A nanobody against regulator of ribonuclease activity B

A tryptophan flanked by two glycines lies in a β-strand of the target site, on regulator of ribonuclease activity B from Balneolaceae. The structures and binding effects described here all come from computation, and none has been measured.

Target sequence: MKRSENINQEVVNNITRFGGDLDEERPVDFFLYFPSEYAAVQVEVELINLRFYTEVRYDELTEDWGLFANKKMNVTTERLEDIGNWMEQLANKYGGQYDGWGTVI

Starting nanobody: EVQLLESGGGLVQAGDSLRLSCAASGRTLSIRAMGWFRQAPGKEREFVAAIRRFGGPTYYADSVKGRFTISRDNAKNTVYLQMNSLKPEDTAIYYCAASTPRYGYFYNVAGTYDYWGQGTQVTVSS

Predicted complex (target, then binder):
Amino acid sequence: MKRSENINQEVVNNITRFGGDLDEERPVDFFLYFPSEYAAVQVEVELINLRFYTEVRYDELTEDWGLFANKKMNVTTERLEDIGNWMEQLANKYGGQYDGWGTVI
Amino acid sequence: EVQLLESGGGLVQAGDSLRLSCAASGRTLSIRAMGWFRQAPGKEREFVAAIRRFGGPTYYADSVKGRFTISRDNAKNTVYLQMNSLKPEDTAIYYCAASTPRYGYFYNVAGTYDYWGQGTQVTVSS
């Protein structure tokens, strides 16, 4: 938990360092992986209901199912932690894992 | 750990196309993202394009959108940069980069990437 918090603070520091605006909403990508298409689709439906853009794709290298989710939001330490915890719990419910988030500055 | 080898650079005329390749070897299953950066003489290294693991979302610098395409060949552990409509300002050393698991990613920030290739020179004459 504190380790996650430190990583998210590094993100906020990087946005400021590279001239980003912390108040501006930006597209944020979220990545989840599942052992089956069925599991990935179960989580995808929940994310669509929460207005995420989503894609499910098979990863031939790792032989698992990736779920990509995207939503425009403010990037703050608290928000990233709340969403991350929720994403992790949701993924684990279906035997998958949350693999973090990504954005561009 | 992970080794990256770029190829495909060269000297071309404005308007030409080139395709760069980056072959990854070693612990390639640990790679989560790959990207291309470039550095012109006297300039800072700048982001060009990135692709996340399973060939999904792609990201581009504004200066190359519509002209460059990043793609991945899973069977060859290779990432490509198709560069069309090349301009003299595209002249640079192009570097392939790879990132291993992290909790958060800035695809257009060089510090995100843990492994780098040696680079391949692209020269576009007017």
């Amino acid at each position: 938990m504190k380790r996650s918090e430190n990583i998210n603070q590094e993100v906020v520091n990087n946005i400021t360092r590279f001239g980003g605006d912390l108040d501006e909403e930006r597209p944020v990508d979220f990545f989840l992986y599942f052992p089956s298409e069925y599991a990935a689709v179960q989580v995808e439906v929940e994310l669509i209901n929460l207005r995420f853009y989503t894609e499910v794709r098979y990863d031939e290298l790792t032989e698992d199912w990736g779920l990509f989710a995207n939503k425009k939001m403010n990037v703050t330490t608290e928000r990233l932690e709340d969403i991350g915890n929720w994403m992790e719990q949701l993924a684990n419910k279906y035997g998958g894992q949350y693999d973090g988030w990504g954005t561009v500055i | 750990e992970v080794q990256l080898l770029e190829s495909g650079g060269g000297l071309v005329q404005a308007g030409d196309s080139l395709r760069l390749s980056c072959a990854a070897s070693g612990r390639t299953l640990s790679i989560r993202a790959m990207g291309w950066f470039r550095q012109a003489p006297g300039k800072e290294r700048e982001f060009v394009a990135a692709i996340r693991r399973f060939g999904g979302p792609t990201y581009y610098a504004d200066s190359v959108k519509g002209r460059f395409t990043i793609s991945r060949d899973n069977a060859k552990n290779t990432v490509y940069l198709q560069m069309n409509s090349l301009k003299p300002e595209d002249t640079a050393i192009y570097y392939c980069a790879a990132s291993t698991p992290r909790y958060g990613y800035f695809y257009n920030v060089a510090g995100t990437y843990d492994y780098w290739g040696q680079g391949t020179q692209v020269t576009v004459s007017s």

Residues are numbered sequentially along each chain, without an antibody numbering scheme. Each candidate is made from, and compared with, the template, meaning the best design so far.

1. Y107N in CDR3 is predicted to be harmful. The tyrosine lies against target F31, G102, T103 and V104 and makes a main-chain hydrogen bond with T103. Asparagine loses that bond and only grazes the surface, probably because it is too short to fill the space. New hydrogen bonds from binder R102 and G104 do not compensate.

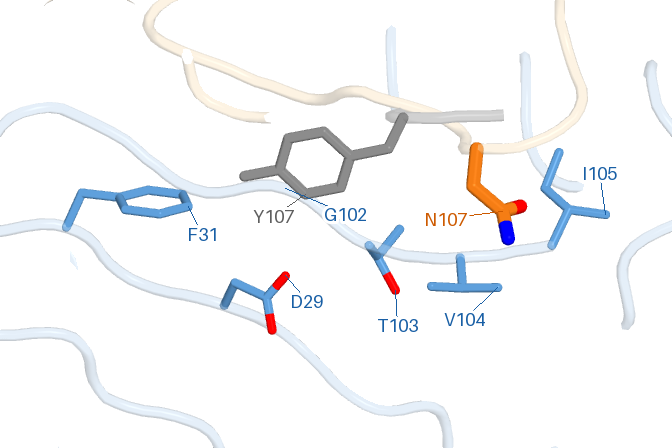
Y107N beside target F31, G102, T103 and V104, with the old side chain gray, the new one orange and target residues blue. The close-ups each come from a single predicted structure, whose polar contacts are dashed; the description keeps to bonds found in a majority of the models.

2. Y103F, also in CDR3, leaves predicted affinity about level. Phenylalanine keeps the tyrosine's contacts with target I7 and Y98 and a backbone hydrogen bond to W101, so the hydroxyl seems dispensable. The starting design remains the template.

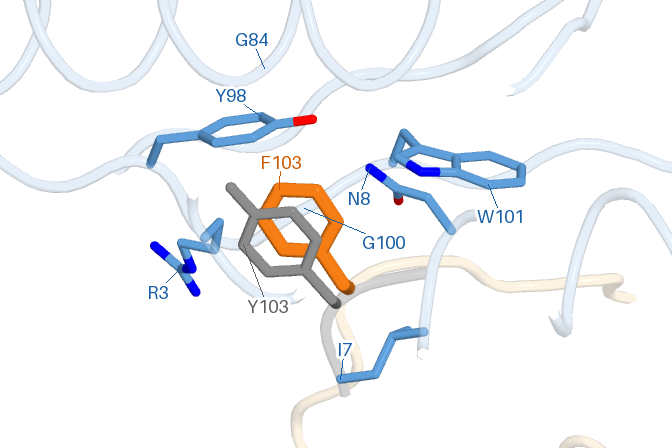
Y103F with target R3, I7, Y98 and W101.

3. With L29Y/F54V/Y103P/F106H, predicted affinity falls. In CDR1, position 29 lets go of target L61. In CDR2, valine loses the phenylalanine's whole patch of target Y33, R57, D59, G66 and F68. Proline at 103 keeps only backbone bonding, and histidine at 106 hydrogen-bonds to target T103 but leaves V11, N14 and I15. Lost nonpolar contact is a likely cause, though no single mutation can be blamed.

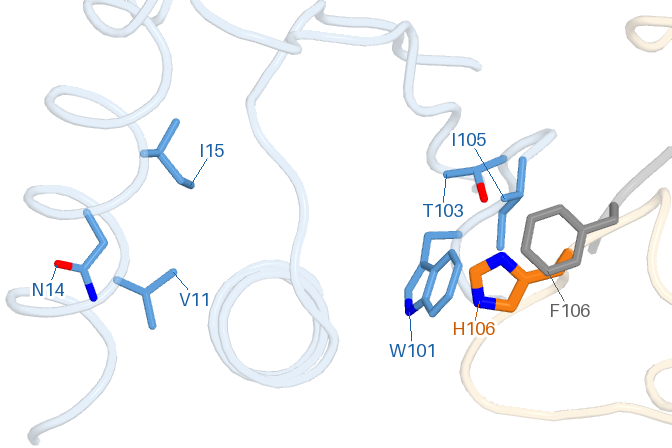
F106H among target V11, N14, I15, W101, T103 and I105.

4. F54H/Y105V is predicted to be tolerated, without a gain. Valine at 105 preserves the main-chain hydrogen bonds to target W101 and T103, a strand-like pairing that needs no particular side chain. Histidine at 54 merely brushes target D59, and binder R52 loses its salt bridge to target D99. The contacts do not explain why these losses cost so little.

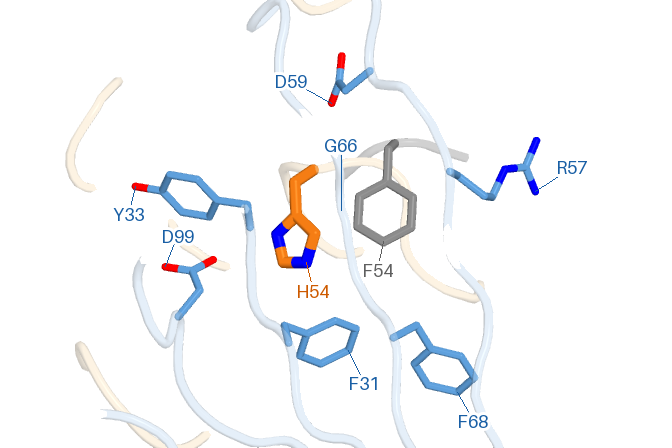
F54H near target Y33, R57, D59, G66 and F68.

5. Y107R is predicted to be harmless, and the template stands. Arginine gives up the ring's contact with target F31, but keeps the main-chain bond to T103, lies along V104 and forms a salt bridge with D29. Set beside the asparagine, this suggests that the position needs a side chain with reach, aromatic or otherwise.

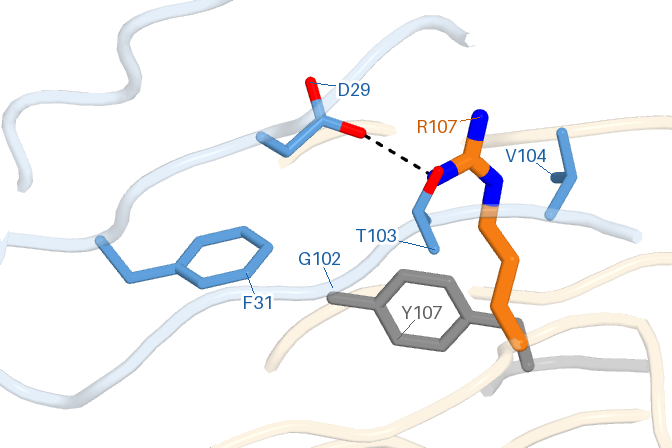
Y107R with target D29, F31, T103 and V104.

6. G104M/N108D makes little difference to predicted affinity. Methionine reaches target I7 and E10, where glycine offered almost nothing. Aspartate at 108, similar in shape to asparagine, retains the contact with target V104 and the hydrogen bond to the I105 backbone. The added contact brings no net benefit, and neither mutation is kept.

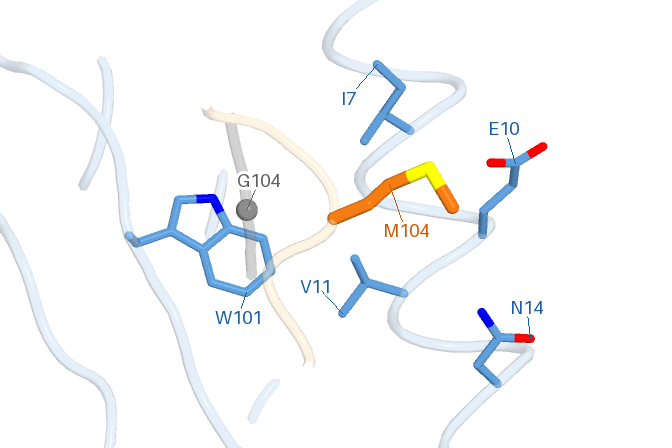
G104M beside target I7, E10 and W101.

7. N108D/A110G is expected to be a much weaker binder. The complex cannot be placed reliably, so there are no new contacts to read. Since N108D was tolerated alongside G104M, suspicion falls on the glycine or on this pairing. Binder A110 has no persistent contact with the target, but replacing it with glycine may loosen CDR3.

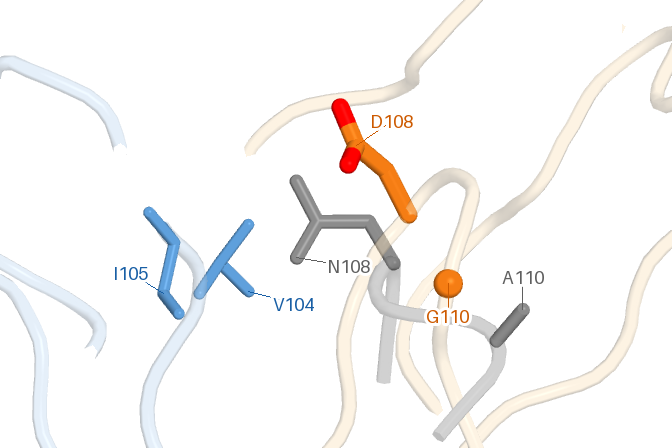
N108D/A110G with target V104 and I105.

8. R52I in CDR2 is predicted to be neutral and is not adopted. Isoleucine still rests against target F31 but cannot make the arginine's salt bridge to D99. Nonpolar contact with the ring may be enough here, although new hydrogen bonds from binder G104 and Y107 could mask a cost.

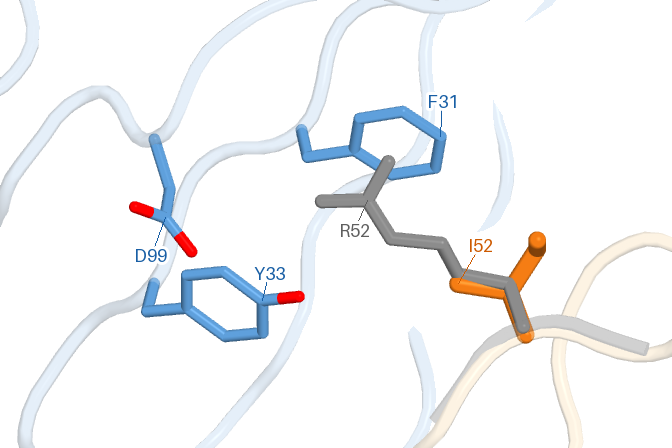
R52I near target F31, Y33 and D99.

9. With R52V/G55L, predicted affinity rises, and this candidate becomes the template. Valine keeps the contact with target F31, much as isoleucine did. Leucine, replacing a glycine that made no lasting contact, spreads over target E55, V56, R57 and F68. Covering that ring and the neighboring side-chain stems is the likelier source of the gain, though G55L is not tested alone.

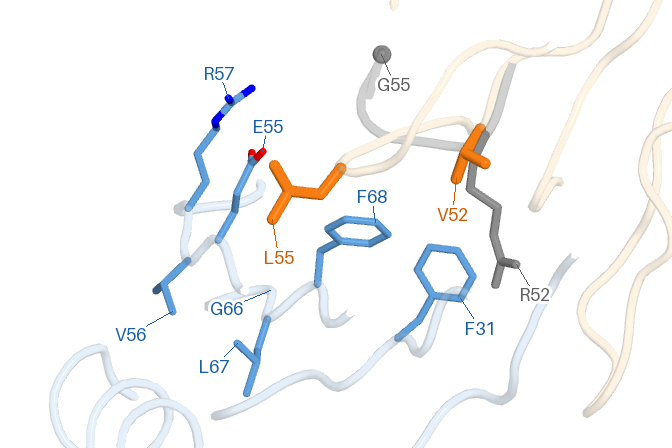
R52V/G55L with target F31, E55, V56, R57 and F68, the old binder laid onto the new pose.

10. F54V/N108L is predicted to be severely damaging. Of the phenylalanine's contacts with target Y33, R57, Y58, D59 and G66, valine retains only D59. Leucine at 108 still meets target V104 but has no polar group to bond to the I105 backbone. Since histidine at 54 also shed contacts and was tolerated, the lost hydrogen bond may matter considerably, but the two effects cannot be separated.

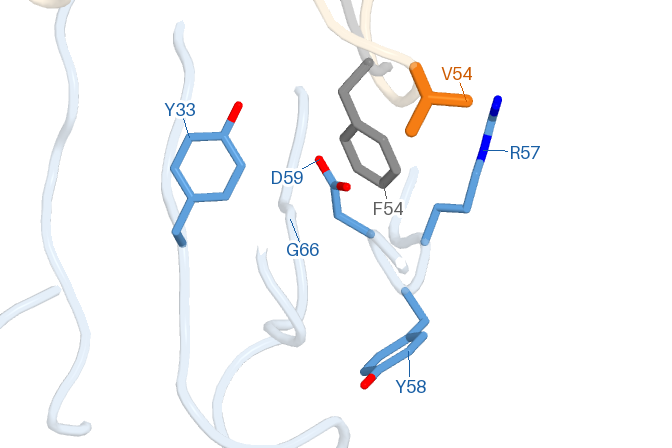
F54V among target Y33, R57, Y58, D59 and G66.

11. Y105F/F106S/Y107R/N108R sends predicted affinity sharply down, and no dependable binding arrangement emerges. The mutations rewrite the CDR3 stretch that runs along target W101 to I105. Y107R was harmless alone in the starting design, so likelier causes are serine removing the broad nonpolar contact at 106, or arginine displacing the compact hydrogen-bonding residue at 108.

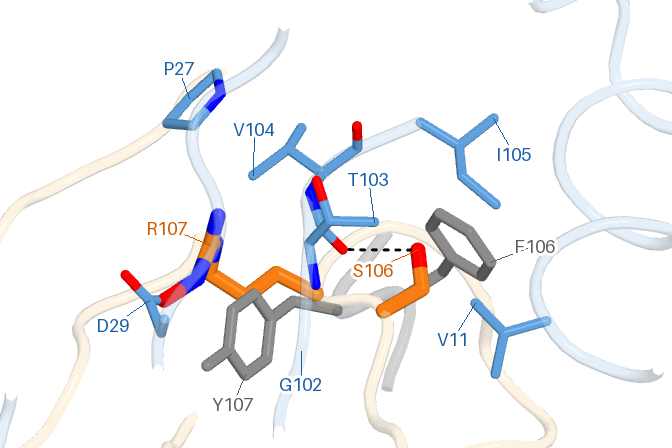
F106S and Y107R with target V11, D29, T103, V104 and I105.

12. Y105L/F106Y is predicted to be advantageous, and both mutations are carried forward. Leucine at 105 keeps the main-chain bonds to target W101 and T103. Tyrosine at 106 touches fewer residues than phenylalanine, staying against target V11, N14 and I105, but adds a hydrogen bond to the V11 backbone. A ring with a polar tip may suit this spot, though the leucine could also contribute.

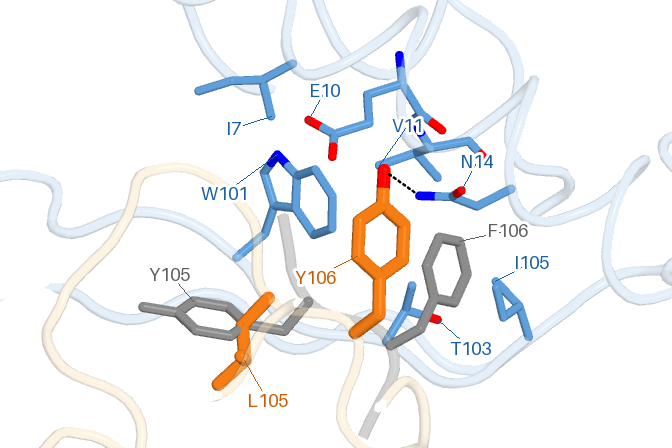
Y105L/F106Y with target V11, N14, W101, T103 and I105.

13. Y103R is expected to be a stronger binder and takes over as the template. Arginine leaves the tyrosine's contacts with target R3, S4 and I7 and forms a salt bridge with E88 on a helix, while keeping Y98 and the backbone pairing with W101. Phenylalanine changed little here, so the gain plausibly comes from a positive charge that can reach the glutamate.

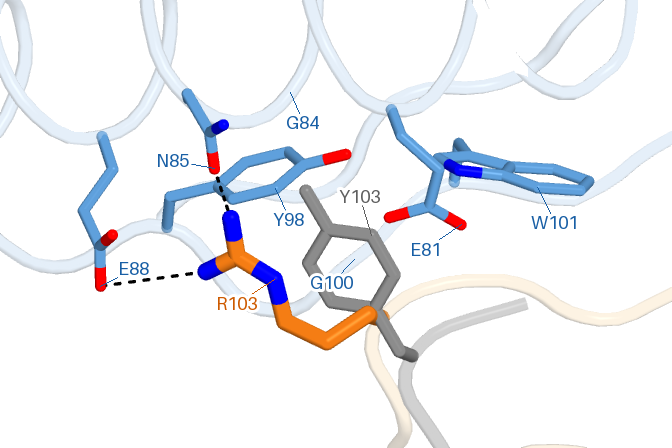
Y103R with target N85, E88, Y98 and W101.

14. A33V/V52R/S99A/T112Q is predicted to be helpful, and all four mutations enter the template. Binder positions 33, 99 and 112 have no sustained contact with the target before or after. The restored R52 lies against target F31, as valine did, without recovering its salt bridge to D99. The contacts do not account for the gain; an effect on loop shape is possible.

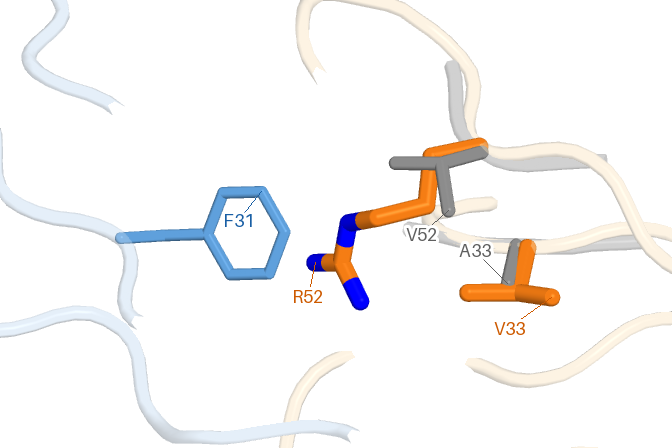
A33V and V52R with target F31.

15. With Y59I/Y106D, predicted affinity falls steeply. In CDR2, isoleucine at 59 keeps target V104 but loses P27 and the hydrogen bond to D29. In this template, binder Y106 lies against target W101, T103 and I105, with its hydroxyl now bonded to T77. Aspartate bonds to target N14 instead and leaves W101 and T103. Each mutation removes a ring, and the one at 106 puts a charge in largely nonpolar surroundings, so either could be responsible.

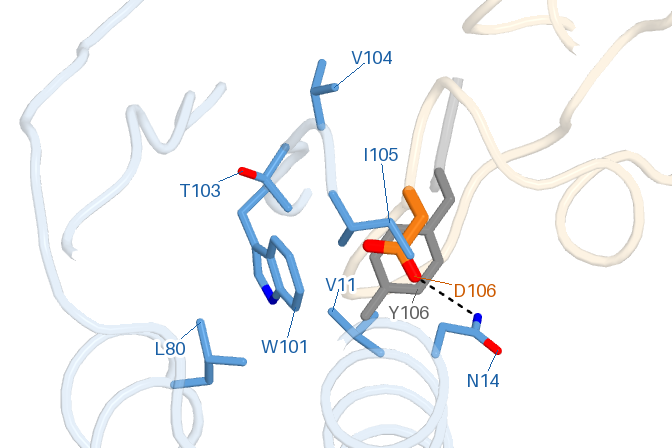
Y106D among target V11, N14, W101, T103 and I105.

16. L29F/F54M/L105F/V109R is predicted to be harmful. Phenylalanine at 29 has only a glancing contact with target L61, where leucine sat snugly, and methionine at 54 keeps target R57 and D59 but loses Y58. The backbone bonds at 105 survive, and arginine at 109 gains contact with target I105. Poorer fit at 29 and 54 may explain the decline, but neither is isolated.

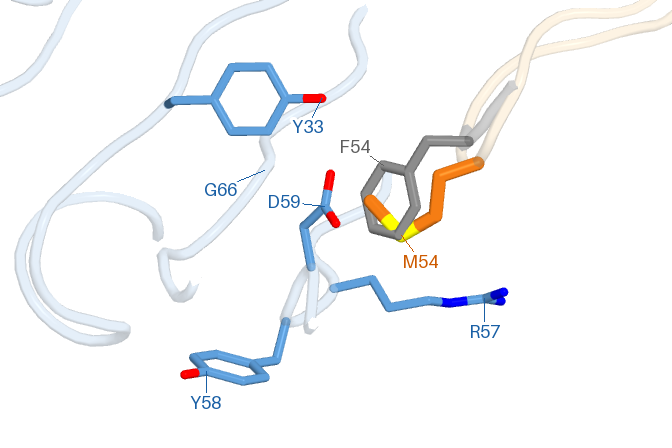
F54M near target R57, Y58 and D59.

The best design overall is candidate 14, expected to be a much stronger binder than the starting nanobody, with a confidently modelled interface. It carries A33V/G55L/S99A/Y103R/Y105L/F106Y/T112Q, and position 52 is back to arginine.

Final nanobody: EVQLLESGGGLVQAGDSLRLSCAASGRTLSIRVMGWFRQAPGKEREFVAAIRRFLGPTYYADSVKGRFTISRDNAKNTVYLQMNSLKPEDTAIYYCAAATPRRGLYYNVAGQYDYWGQGTQVTVSS

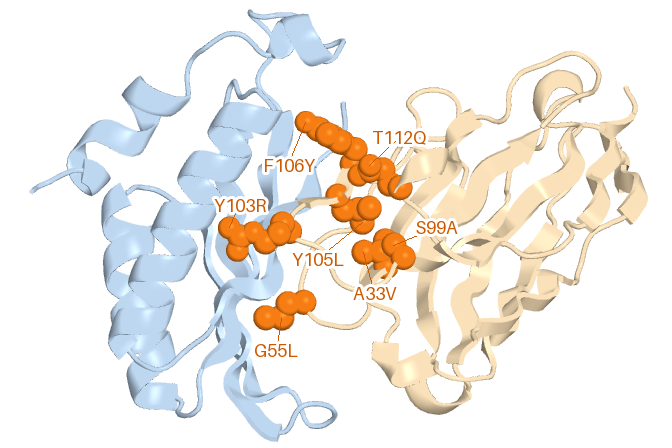
The final complex, with the target pale blue, the binder pale orange and the side chains that differ from the start as orange spheres.

The predictions favor a binder whose CDR3 pairs with the target strand at W101 and T103 through the main chain of positions 103, 105 and 107. Position 105 accepts tyrosine, valine or leucine. Its neighbors are more particular: arginine at 103 to reach target E88, an aromatic ring at 106 against target I105, a long side chain such as tyrosine or arginine at 107 toward target D29, and a compact hydrogen-bonding residue at 108 for the target I105 backbone.

In CDR2, the favored arrangement has position 52 resting on target F31, with no strict need for charge, leucine at 55 over target R57 and F68, and tyrosine at 59 bonded to target D29. Phenylalanine at 54 and, in CDR1, leucine at 29 are the safer choices, and binder R32 and R53 pair with target D99 and D59.

The predictions argue against shortening 107 to asparagine. They also disfavor valine at 54, isoleucine at 59, small polar residues at 106, leucine or arginine at 108 and glycine at 110, although each of these is seen only in combination with other mutations.